# Tuning a minibinder against a topoisomerase zinc finger domain

A phenylalanine, set between a proline and a glycine in a loop, was the landmark of this binding site. It belonged to the target, a DNA topoisomerase type IA zinc finger domain-containing protein from Litoribacter ruber.

Target sequence: MKEIEVKDKQQYLRKNHPFGRKLGLEERKKCIHCDLVFLAGDYKVFKDRNGDEYICCPNAPECEGTVIDWVDVEG

Starting minibinder, 81 residues: SSEVAKKYFVRYLKRYLREEGIKLVKKAVEELDSPEDVARAVREIVRENAEYGIEAIEEIMENLSPEEIKEGVEKFVEQVS

In silico complex, binder last:
């Protein structure tokens, strides 16, 4: 997979969220694969060999988590 | 959108579906004619054979029609064959 740059991360996240959720870039999330707590805006985008793009954990590519693996931070 | 949900659906199957689940999905696509029957079978197969993220995949499939689920599993089967 190759990382790509996104000019407008808020718009990209809004248009490309698999569940249609409105998620602000300043919301705190936790990736359940690596337990990283991060601001949603710190996501990376990767493109696979088929040209498909995925919203990924900031610890990508070492972490394989995507936006479907993000949970709310307790507390 | 349903195209985005289908992308994550295919990725989910490749990452989290156990080997027996993969075999069952392939069989379902080969044997069932209607998208509704395929979608019903796939929901059962995923629920019983996925390693992880059952709530996430169920939410993904709520954003897909039976036709889109069938298309997604066909793409999945092509990619793992």
């Amino acid at each position: 997979m190759k990382e790509i740059e996104v000019k407008d991360k808020q718009q990209y996240l809004r248009k490309n969220h698999p569940f249609g959720r409105k998620l602000g870039l300043e919301e705190r999330k936790k990736c359940i694969h690596c337990d990283l707590v991060f601001l949603a805006g710190d996501y990376k985008v990767f493109k696979d060999r088929n040209g498909d793009e995925y919203i990924c954990c900031p610890n990508a590519p070492e972490c394989e988590g995507t936006v479907i693996d993000w949970v709310d931070v307790e507390g | 959108s349903s195209e985005v949900a289908k992308k994550y659906f295919v990725r989910y199957l490749k990452r989290y579906l156990r080997e027996e689940g993969i075999k069952l999905v392939k069989k379902a696509v080969e044997e069932l004619d209607s998208p509704e029957d395929v979608a019903r079978a796939v929901r059962e197969i995923v629920r019983e054979n996925a390693e992880y993220g059952i709530e996430a995949i169920e939410e993904i499939m709520e954003n897909l029609s039976p036709e889109e689920i069938k298309e997604g599993v066909e793409k999945f089967v092509e990619q793992v064959s």

All structures and binding effects described here were computed predictions, not laboratory measurements.

The binder's first helix lay against target P18, Y54 and I68, while its fourth met that phenylalanine, target F19. Each round made swaps in the best design so far, called the template. Swapped positions always belong to the binder.

Round 1. The predicted binding verdict on R11F, R15Y and A56L: worsened. In helix 1, F11 kept arginine's packing against target Y54 and T66 but lost its hydrogen bond to the target E64 backbone. Y15 gave up a salt bridge to the same glutamate, and L56 only grazed the target. Losing both polar links may have been the cost.

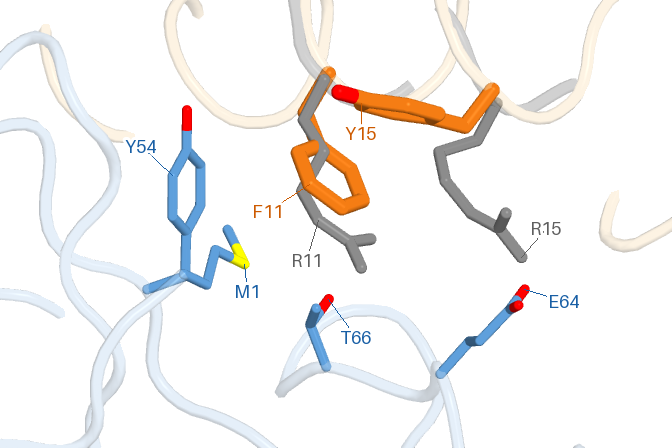
R11F and R15Y, with old side chains in gray, new ones in orange and target Y54, E64 and T66 in blue. The close-ups each come from a single predicted structure, whose polar contacts are dashed; a bond that most other predictions lack is treated as absent in the text.

Round 2. Y8R, R15F and N63D were predicted to leave the binder far less able to bind. Y8 had nestled among target P18, Y54, V67 and I68 and hydrogen-bonded to the target I55 backbone. A charge probably suited that greasy pocket poorly, though the variant had no reliable pose to inspect.

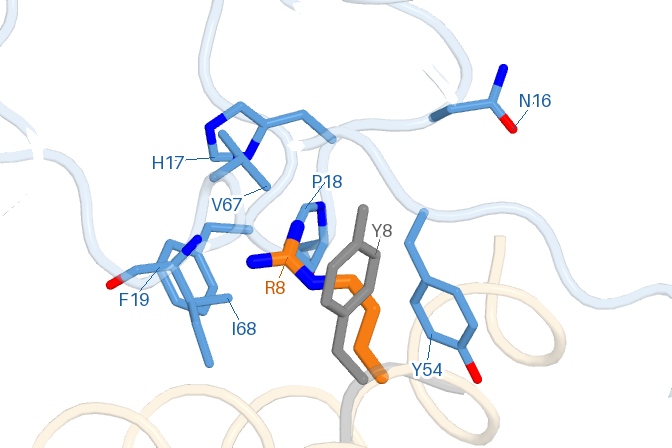
Y8R laid onto the template's pose, near target P18, Y54, V67 and I68.

Round 3. With S1T, A56L and Q79M, the modelled interaction kept roughly the strength of the template, which stayed in place. In helix 4, leucine rested against target F19 and I68, which alanine had only brushed, but the added contact brought no clear benefit. T1 skimmed target P18, and M79 made no lasting contact.

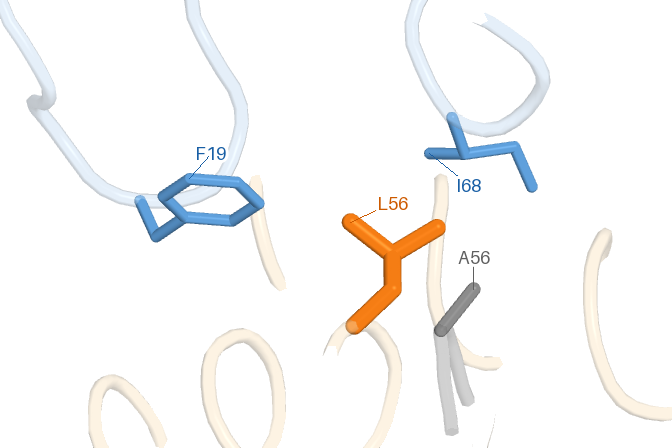
A56L beside target F19 and I68.

Round 4. As a variant of the template, Y8D with R11K and K75Y was a far weaker predicted binder. It could not be placed with confidence. Position 75 had been off the interface, so suspicion fell on helix 1, especially the small acid replacing the pocket-filling ring of Y8.

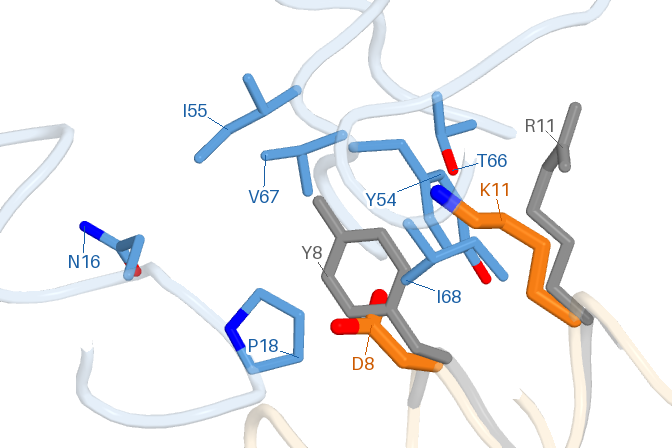
Y8D and R11K laid onto the template's pose, near target P18, Y54, I55 and T66.

Round 5. The computed verdict on R15H, E59P and I60Q was weaker binding. H15 held target E64 by a hydrogen bond in place of a salt bridge. P59 lost both the packing on target F19 and the salt bridge to target R21, while Q60 kept target F19 but let go of I68. Proline may also have strained helix 4.

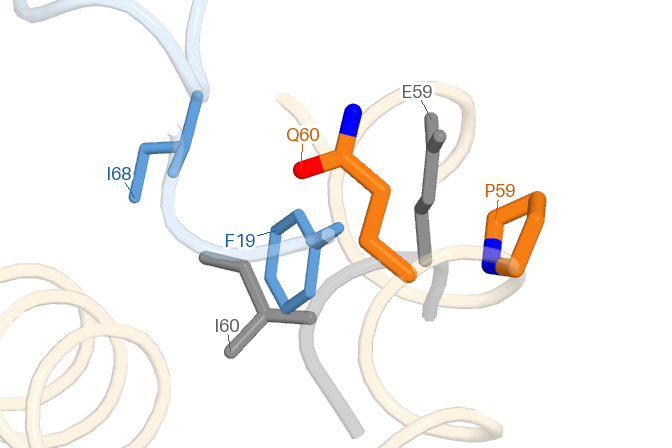
I60Q and E59P near target F19 and I68, with the old binder laid onto the new pose.

Round 6. The V4I, A5H and Y8H variant was expected to be much less able to bind. V4 and Y8 had both leaned on target P18, with A5 just reaching it. No dependable pose emerged, but histidine may have been too small and polar to stand in for Y8.

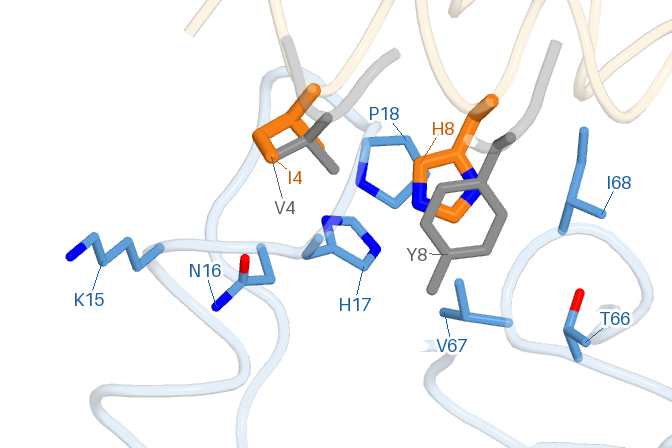
Y8H and V4I with target N16, P18, V67 and I68.

Round 7. With K7R, Y8F and I60R, the predicted interaction lost a great deal of strength. Phenylalanine lacked the hydroxyl with which Y8 could bond to the target I55 backbone, and arginine put a charge where I60 had met hydrophobic target F19 and I68. Either could have mattered, and the pose was too uncertain to tell.

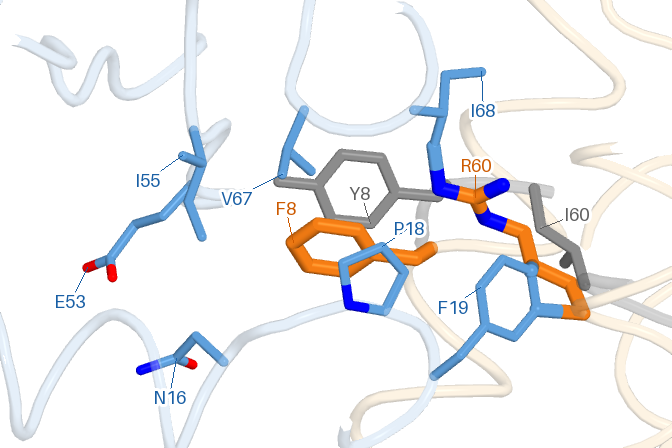
Y8F and I60R with target P18, F19, I55 and I68.

Round 8. R15K, Y16H and G53L made a stronger predicted binder, which became the template. K15 preserved the salt bridge to target E64, H16 loosened tyrosine's hold on target H33, and L53, in a loop, found no steady partner. Those contacts did not explain the gain. A subtle resettling might have, since binder Y8 now reached target T66 and binder A56 packed against target F19 and I68.

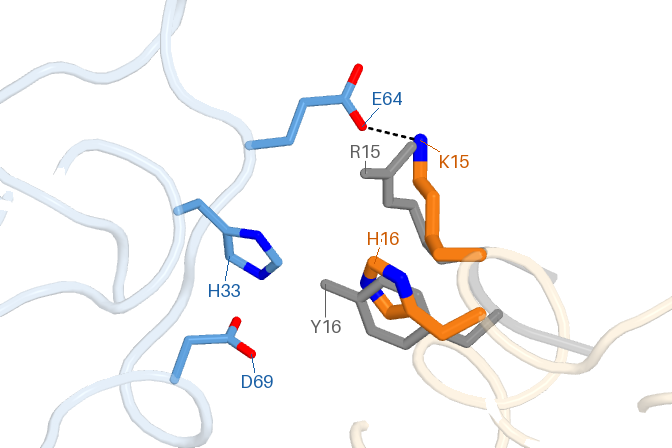
Y16H and R15K with target H33, E64 and D69.

Round 9. For K7R, R11A and E59Q, the modelled verdict was that binding worsened. R7 added a salt bridge to target D52, but Q59 reduced the one with target R21 to a hydrogen bond. A11 lost target T66 and E64 and scarcely reached Y54, suggesting that alanine was too short to cover this patch.

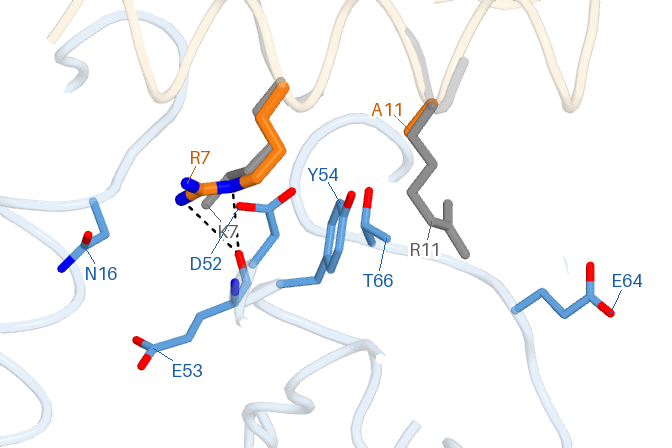
K7R and R11A with target D52, Y54, E64 and T66.

Round 10. Y8H, R11V and E59D were predicted to leave the binder much less capable of binding. No trustworthy pose was found. Y8 and R11 had jointly covered target Y54 and T66, and shrinking both plausibly undermined the seating of helix 1.

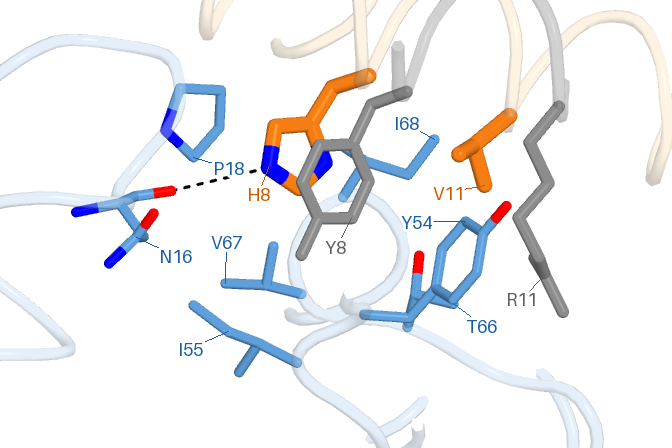
Y8H and R11V with target P18, Y54, T66 and I68.

Round 11. The computed interaction of the Y8Q, R11A and E59Q variant fell far below the template's. Its placement was unresolved. R11A and E59Q had both appeared in round 9 without dislodging the binder, which pointed to flexible, polar glutamine being a poor substitute for the Y8 ring.

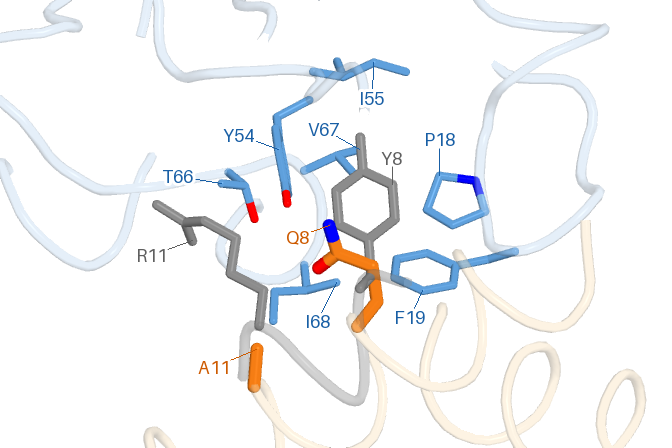
Y8Q and R11A with target P18, Y54, I55 and T66.

Round 12. R11L, A56N and E59D gave a stronger binder in the prediction, and all were carried forward. L11 lost the bond to the target E64 backbone but extended its packing from target Y54 and T66 to I68. N56 stayed against target F19 and hydrogen-bonded to the backbone of target I68 and W70, something alanine's methyl group could not do. D59 kept target F19 but lost the R21 salt bridge. The new packing and backbone bonds apparently outweighed the losses.

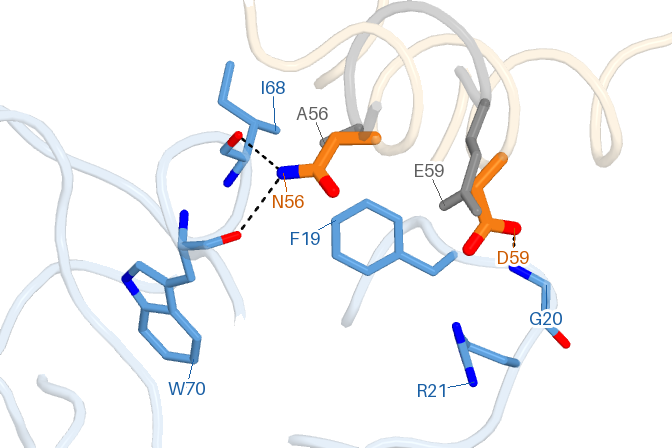
A56N and E59D with target F19, R21, I68 and W70.

Round 13. The predicted verdict on Y8V, Y12F and L53R: binding worsened sharply. In the template, Y8 and Y12 had both pressed on target I68, and L53 had come to rest on target I32. The variant gave no reliable pose, but valine was probably too short to fill the pocket left by Y8.

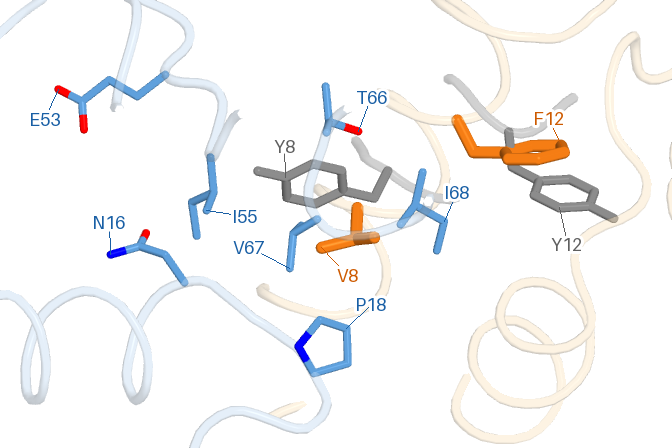
Y8V and Y12F with target P18, I55, V67 and I68.

Round 14. The Y8N, L11F and K15M variant was expected to be far less able to bind. Its position on the target was uncertain. K15 had by now been only brushing target E64, and F11 had been compatible with a pose in round 1, leaving the loss of Y8 as the likeliest cause.

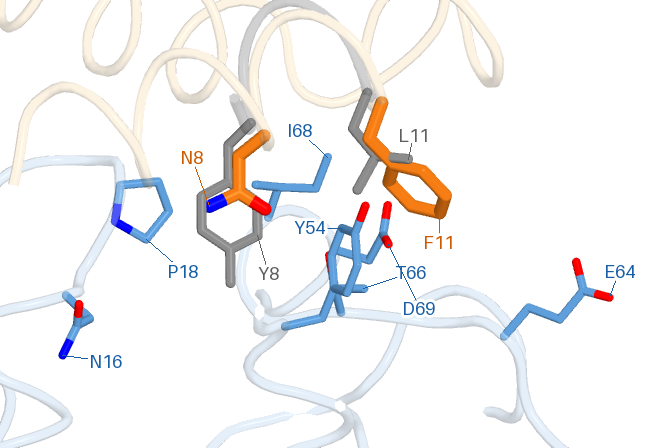
Y8N and L11F with target P18, Y54, T66 and I68.

Round 15. With N49Q, Y52E and L64M, the modelled interaction gained strength, making this the new template. E52 lay against target I32 as tyrosine had, and neither Q49 nor M64 made steady contact, so the benefit may have been indirect. Binder N56 gained a hydrogen bond to target R21, and binder K15 one to the target E64 backbone, although binder E55 drew near the like-charged target D72.

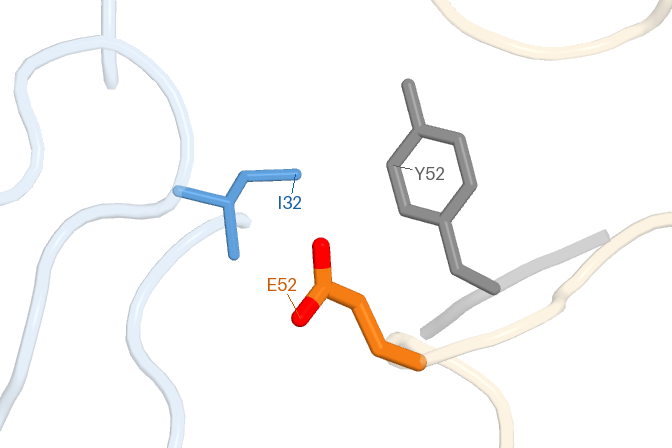
Y52E beside target I32.

Round 16. As a variant of the template, K23R with A39K and N56S was a much weaker predicted binder. Positions 23 and 39 were off the interface, which implicated position 56. The shorter serine kept the bond to the target I68 backbone but lost asparagine's links to target F19, R21 and W70.

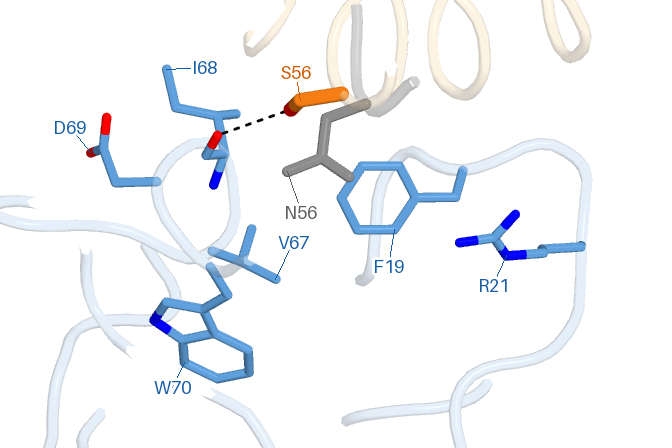
N56S with target F19, R21, I68 and W70.

Round 17. The computed verdict on K7H, L53H and I60W was far weaker binding. H7 retained lysine's contacts, but H53 lost leucine's packing on target I32 and D69. W60 added target I68 to its contacts with P18 and F19, yet binder V4 slipped off target N16 and H17, and binder H16 lost its bond to target D69. The bulky tryptophan may have nudged helix 1 aside.

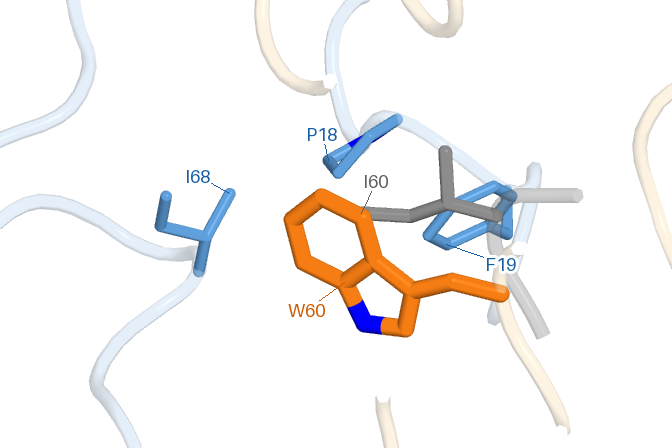
I60W with target P18, F19 and I68.

The best design came from round 15 and was predicted to bind far better than the start, with a confidently modelled interface. It carried R11L, R15K, Y16H, N49Q, Y52E, G53L, A56N, E59D and L64M.

Final sequence: SSEVAKKYFVLYLKKHLREEGIKLVKKAVEELDSPEDVARAVREIVREQAEELIENIEDIMENMSPEEIKEGVEKFVEQVS

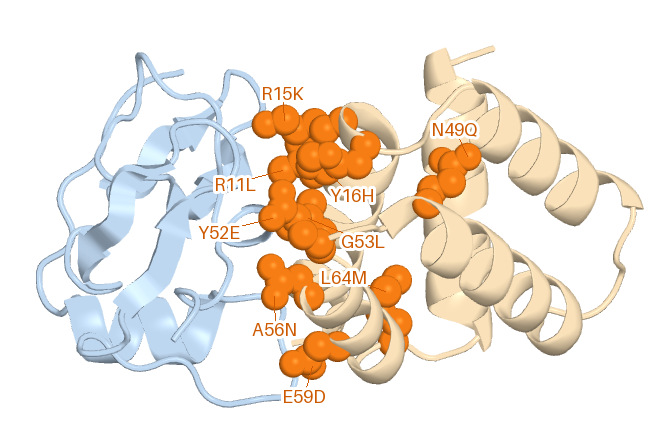
The final complex, with the target in pale blue, the binder in pale orange and side chains that differ from the start as orange spheres.

What did this target want? Swaps always came in groups, so each preference is an inference. On helix 1, the predictions favored tyrosine at position 8, packed among target P18, Y54, V67 and I68 and bonded to the I55 backbone. Every variant without it fared far worse. Around it, they favored leucine at 11 for the neighboring hydrophobic patch, with binder V4 and Y12 adding packing and binder K7 and K15 bonding to the target backbone.

In and around helix 4, they favored leucine at 53 against target I32, asparagine at 56 to bond with target R21 and the I68 and W70 backbone, an acid at 59 beside target R21, and isoleucine at 60 against target F19. They argued against replacing Y8, trimming position 11 to alanine, shortening N56 to serine, or putting proline at 59 or a polar, charged or oversized side chain at 60.